# Editing a nanobody against a RelE/StbE toxin

The target is a bacterial addiction module toxin of the RelE/StbE family.

Target sequence: MFQIVASTKFLKDLKLLKKRSRADFDLLEAFITKLSISGHEGVDKKHRPHKLKGEYSGYWECHVKPDLLLIWNENSEILLLELVRTGTHSDLF

Starting nanobody sequence: QLQLVESGGGLVQAGGSMRLSCAASRNIINFYPGWHRQAPGKQRELVAKISLLETTYADSVKGRFTISRDNTKNTVYLQMNSLKVEDTAVYYCAAYDVQRDREYWGQGTQVTVSS

Every structure and outcome here is a computational prediction, and none comes from an experiment.

## Step 1: Y32N+S51N+L53N

Three nanobody residues become asparagine. Y32 in CDR1 hydrogen-bonds to the toxin's T33, while in CDR2, S51 hydrogen-bonds to toxin E29 and L53 lies against toxin L14, F25 and E29.

The combination is predicted to weaken binding greatly and is dropped. No reliable pose emerges. Losing two large packing side chains probably matters, but the three effects cannot be separated.

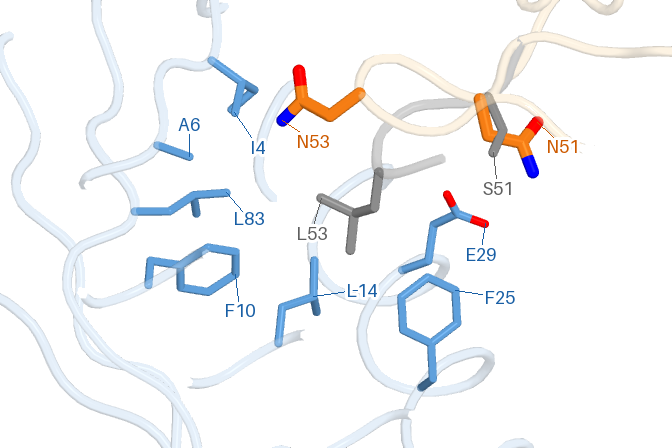
L53N and S51N laid onto the parent's pose near toxin L14, F25 and E29, with old side chains gray, new ones orange and toxin residues blue. These views use one predicted model apiece and draw its polar contacts as dashes; the description keeps to bonds found in a majority of the models.

## Step 2: N30F

N30, in the nanobody's CDR1, touches M1 at the toxin's amino terminus. Phenylalanine here is predicted to be harmful, so the parent sequence stays. The nanobody's placement becomes uncertain, perhaps because the ring is too bulky for this spot.

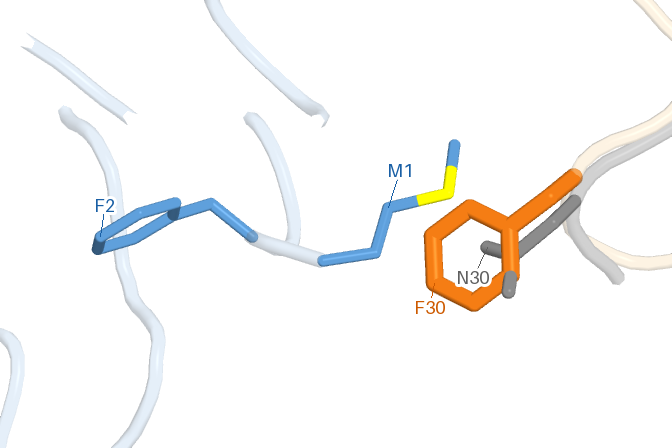
N30F laid onto the parent's pose beside toxin M1 and F2.

## Step 3: S51T

Nanobody S51, which hydrogen-bonds to toxin E29, gains a methyl group. The edit is predicted to strengthen binding and joins the parent sequence.

Threonine makes the same hydrogen bond, so the contacts alone do not explain the gain. Its branched side chain may hold the hydroxyl more steadily toward the carboxylate.

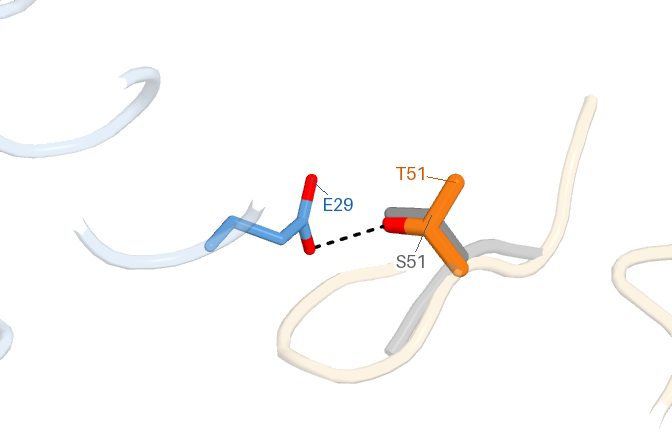
S51T beside toxin E29.

## Step 4: N30V

Valine replaces the nanobody asparagine that rests on toxin M1. This is predicted to be very harmful, and N30 is retained.

V30 still touches M1, and nanobody L52 gains a backbone hydrogen bond to toxin E29. In CDR3, V98 leaves toxin M1 and I37, while Q99 moves from M1 to I37. These shifts do not clearly explain so large a penalty. Branching next to the backbone may suit this part of CDR1 poorly.

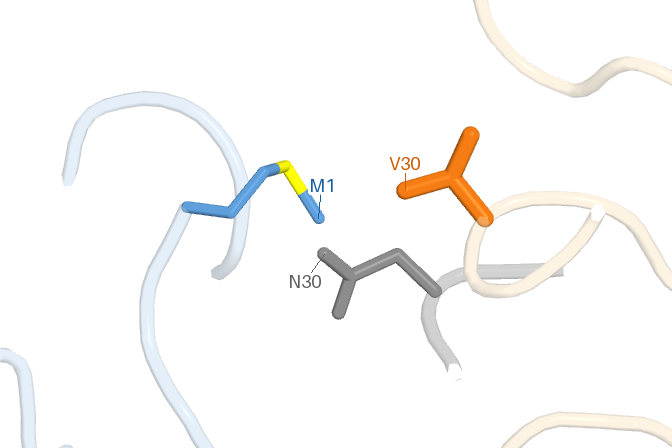
N30V next to toxin M1.

## Step 5: L52G+E54V

Nanobody L52 sits against toxin I4 and I32. Nearby, E54 forms salt bridges with toxin K18 and R22 and leans on F25, although it also lies close to the toxin's acidic D26 and E29.

Predicted binding is much weaker, and neither edit is kept. There is no dependable pose to inspect, but glycine removes a hydrophobic side chain and valine cannot form salt bridges, so either could be costly.

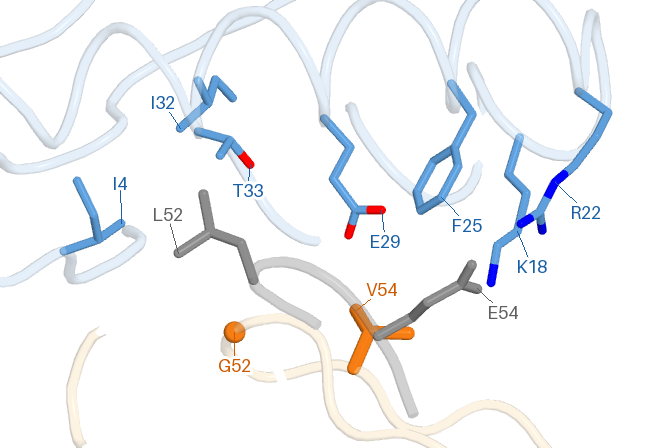
L52G and E54V laid onto the parent's pose near toxin I4, K18, R22 and I32.

## Step 6: T51H+L52D

These edits replace the nanobody's hydroxyl partner for toxin E29 and its leucine against toxin I4 and I32. Together they are predicted to be very harmful and are discarded.

The complex has no well-defined arrangement. Histidine may not reproduce threonine's hydrogen-bond geometry, and aspartate would bring a negative charge to two isoleucines beside an acidic residue.

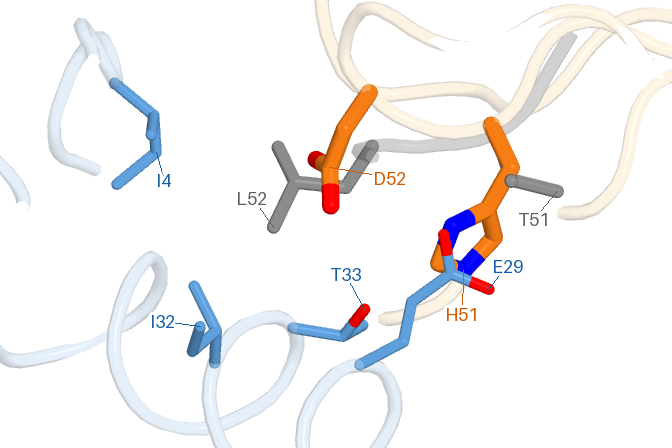
T51H and L52D laid onto the parent's pose near toxin I4, E29 and I32.

## Step 7: L52H

Nanobody L52, the partner of toxin I4 and I32, now changes alone. Histidine is predicted to weaken binding, so leucine stays.

The ring still reaches both isoleucines. Nanobody L53 adds contacts with toxin L28 and I32 but loses its backbone hydrogen bond to E29. A flat, polar ring probably matches this aliphatic patch less well and displaces the loop a little.

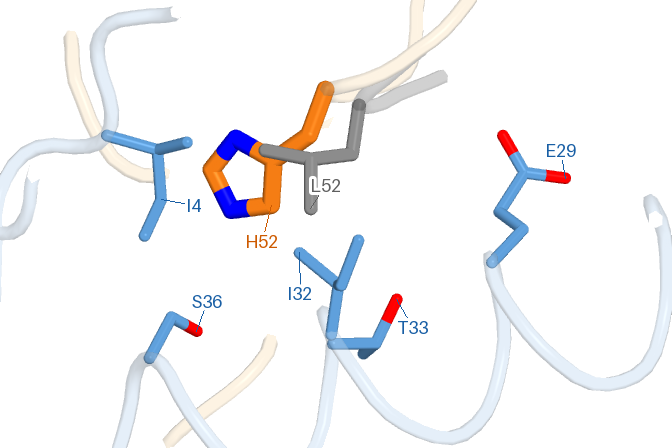
L52H among toxin I4, E29 and I32.

## Step 8: L52K

Lysine takes the place of the same leucine against toxin I4 and I32. Binding is predicted to weaken sharply, and the edit is set aside. No convincing pose is found, plausibly because burying a charge against hydrocarbon costs too much.

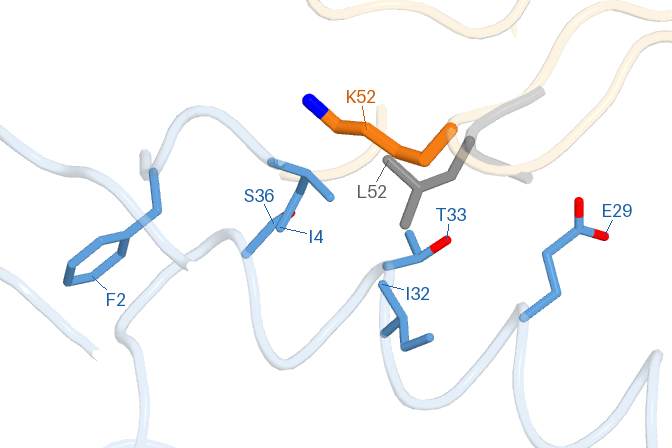
L52K laid onto the parent's pose near toxin I4, E29 and I32.

## Step 9: T51R+L52M+E54R

In the parent sequence, T51 bonds to toxin E29, L52 covers toxin I4 and I32, and E54 pairs with toxin K18 and R22. Changing all three is predicted to be very harmful, and none is carried forward.

The resulting pose is unreliable. Arginine at 54 would face two positive charges, and arginine at 51 may crowd the loop. Methionine's own effect is hidden among these changes.

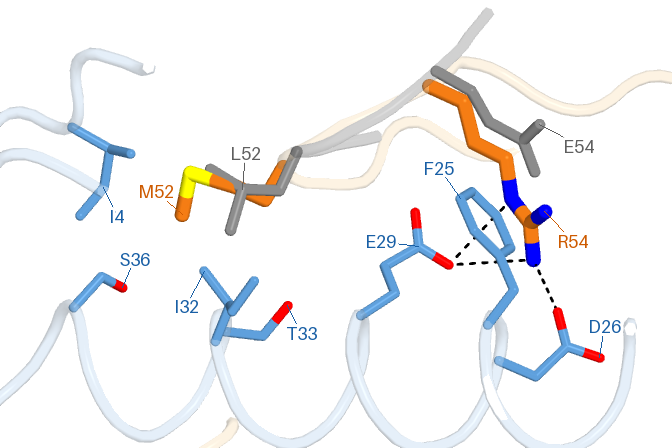
E54R and L52M with toxin I4, F25, D26, E29 and I32.

## Step 10: N30E

The nanobody's N30, against toxin M1, becomes longer and acidic. The prediction is for much weaker binding, leaving the parent sequence unchanged.

E30 keeps the M1 contact, and CDR3 rearranges as it does with valine at 30. The contacts offer no clear cause, though a carboxylate gains little beside a methionine side chain and may pay for shedding water.

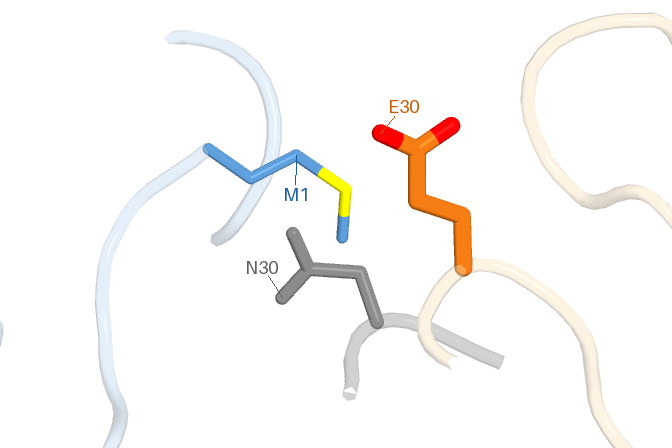
N30E next to toxin M1.

## Step 11: N30W+E54N

Tryptophan replaces nanobody N30 beside toxin M1, and asparagine replaces the glutamate that bridges toxin K18 and R22. The pair is predicted to be highly harmful and is not kept.

The nanobody cannot be placed with confidence. Bulk at 30 and lost charge at 54 are both plausible causes.

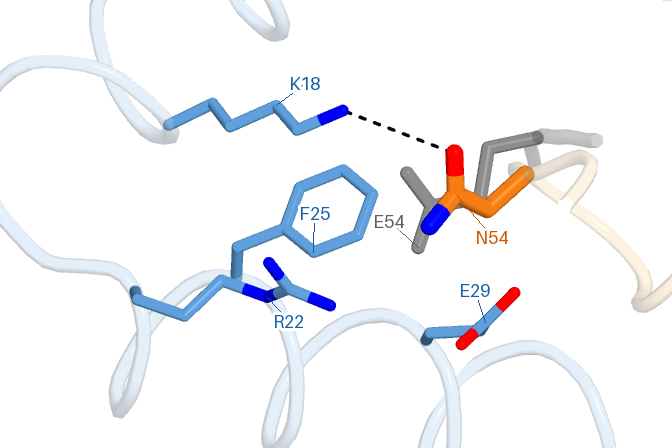
E54N with toxin K18, R22, F25 and E29.

## Step 12: T51E+L53Y+E54Y

Here the nanobody changes at T51, bonded to toxin E29; at L53, against toxin L14, F25 and E29; and at E54, paired with toxin K18 and R22. This set is predicted to weaken binding severely, so the parent sequence stands.

No trustworthy pose results. Glutamate at 51 could repel toxin E29, tyrosine at 54 gives up the salt bridges, and tyrosine at 53 may bury an unpaired hydroxyl. No single edit can be blamed.

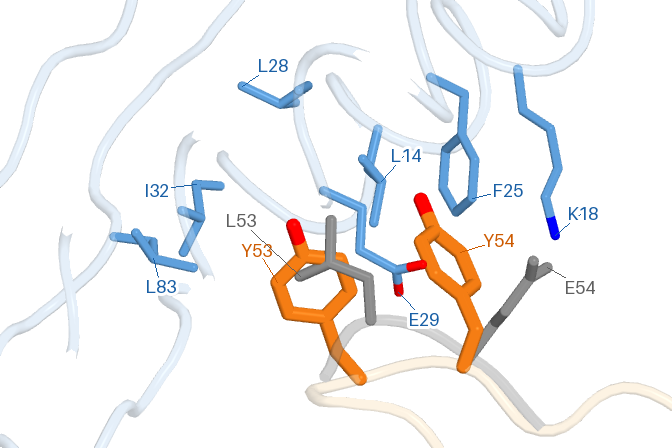
L53Y and E54Y laid onto the parent's pose near toxin L14, K18, F25 and L83.

## Step 13: E54W

Nanobody E54, which links toxin K18 and R22 and touches F25, is the only residue edited. Tryptophan is predicted to be very harmful and is rejected.

The binding mode becomes uncertain. Any aromatic contact with toxin F25 apparently cannot repay the lost charge pairing and added bulk.

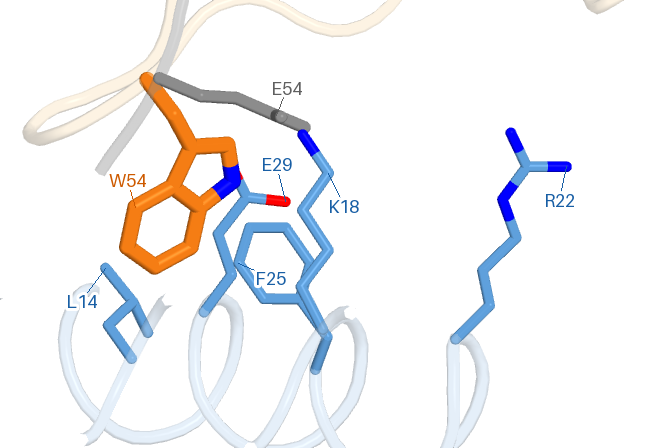
E54W laid onto the parent's pose near toxin K18, R22 and F25.

## Step 14: V98S

V98, in the nanobody's CDR3, nestles against toxin M1, T33 and I37. With serine, binding is predicted to weaken, so valine remains.

S98 only grazes T33, while nanobody Q99 picks up a contact with I37. The small, polar side chain probably leaves too much of this surface uncovered.

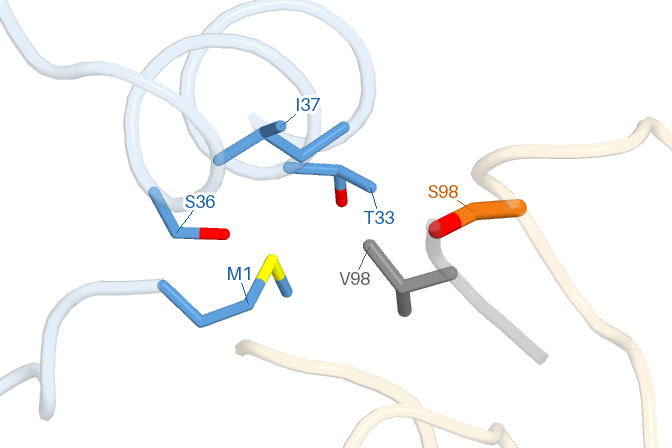
V98S with toxin M1, T33 and I37.

## Step 15: E54S

Serine replaces nanobody E54, the partner of toxin K18, R22 and F25. The edit is predicted to be harmful and is left behind.

S54 still touches F25 and makes a backbone hydrogen bond to toxin E29, but both salt bridges disappear. Their attraction seems to outweigh glutamate's repulsion from the toxin's nearby acids. Serine costs less than tryptophan, perhaps because it still fits.

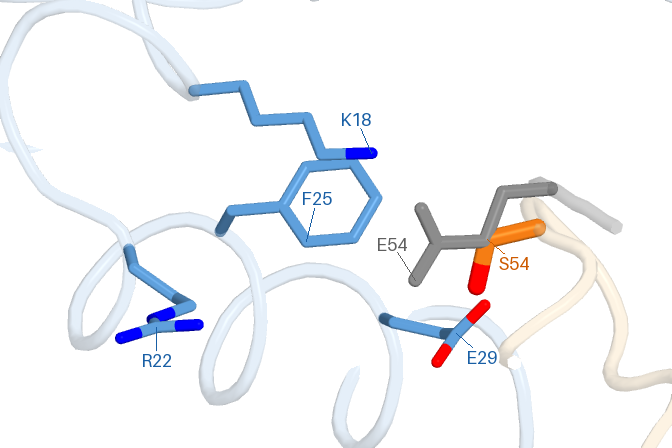
E54S with toxin K18, R22, F25 and E29.

## Step 16: L53F+D101E

Nanobody L53 contacts toxin L14, F25 and E29, whereas D101 in CDR3 has no consistent partner. The two edits are predicted to strengthen binding, and both enter the parent sequence.

F53 keeps leucine's contacts and backbone hydrogen bond while reaching toxin F10, I32 and L83. Nanobody Y32 gains a hydrogen bond to the backbone of toxin E29, and the L52 backbone bonds to that residue too. In CDR3, V98 and Q99 lose toxin M1, V98 loses I37, and E101 just brushes K34. Better filling of a hydrophobic pocket by phenylalanine is the likeliest explanation, although neither edit is tested alone.

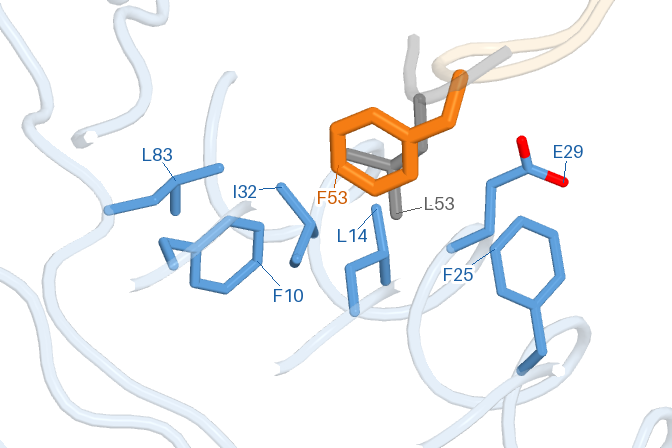
L53F among toxin F10, L14, F25, E29, I32 and L83.

## Step 17: N30A

Nanobody N30, still touching toxin M1, is trimmed to alanine. This is predicted to be harmless but brings no clear gain, so the parent sequence keeps asparagine.

A30 contacts toxin I37 instead. The amide appears dispensable when its replacement is small.

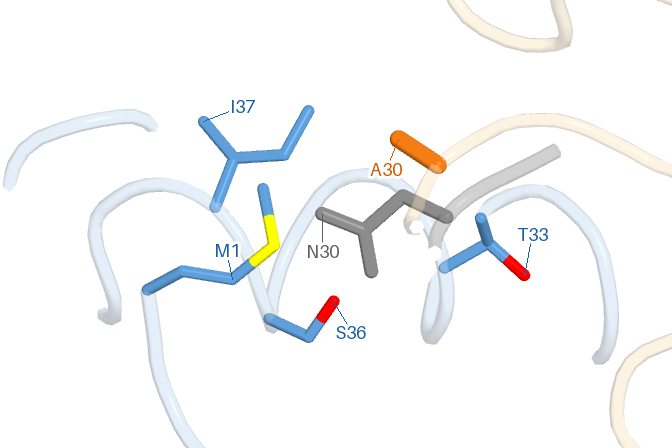
N30A with toxin M1, T33 and I37.

## Step 18: N30S+Y32W+R100N

Nanobody N30 touches toxin M1, and Y32 lies on toxin T33, hydrogen-bonding to it and to the E29 backbone. R100 in CDR3 makes no lasting contact. The combination is predicted to be helpful, and all three edits are kept.

S30 touches both M1 and I37 of the toxin. W32 gives up the bond to E29 but keeps one to T33 and spreads across toxin E29, A30 and T33. N100 also has no steady partner. The broader ring on the helix plausibly contributes, though the credit cannot be divided among the edits.

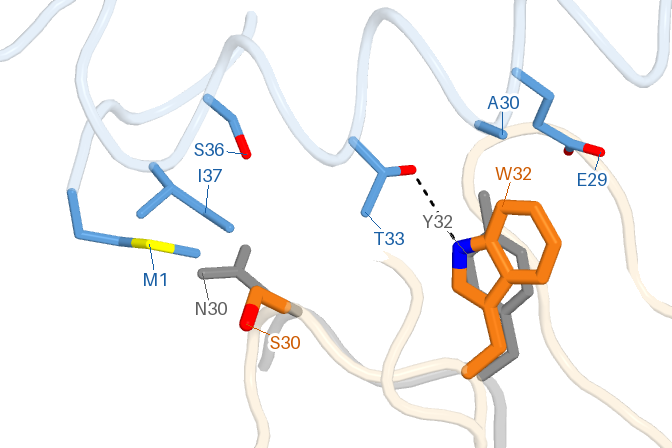
Y32W and N30S with toxin M1, E29, A30, T33 and I37.

## The final design

The best design carries N30S+Y32W+S51T+L53F+R100N+D101E. Its interface is modelled with confidence, and it is predicted to bind much more strongly than the starting nanobody.

Final sequence: QLQLVESGGGLVQAGGSMRLSCAASRNIISFWPGWHRQAPGKQRELVAKITLFETTYADSVKGRFTISRDNTKNTVYLQMNSLKVEDTAVYYCAAYDVQNEREYWGQGTQVTVSS

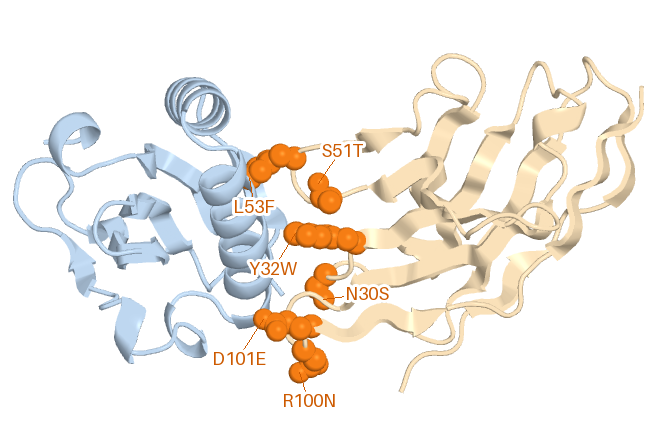
The whole final complex, with the toxin pale blue, the nanobody pale orange and side chains that differ from the start as orange spheres.

## What this target wants from a binder

The predictions favor an interface built around CDR2. Threonine at 51 and the backbone at 52 and 53 hydrogen-bond to toxin E29. Leucine at 52 covers toxin I4 and I32, and phenylalanine at 53 reaches into the hydrophobic pocket around toxin F10, L14 and L83. Glutamate at 54 complements toxin K18 and R22.

Around that core, the favored nanobody has a small, uncharged residue at 30, a broad aromatic at 32 that can hydrogen-bond to toxin T33, and a hydrophobic valine at 98 against the same helix. Support for S30, W32 and F53 comes from combined edits, and positions 100 and 101 show little direct role.

The predictions disfavor polar or charged residues at nanobody position 52, loss of the acid at 54, serine at 98, and bulky, beta-branched or acidic side chains at 30. Larger residues at 51 also fare poorly, though they appear only alongside other edits.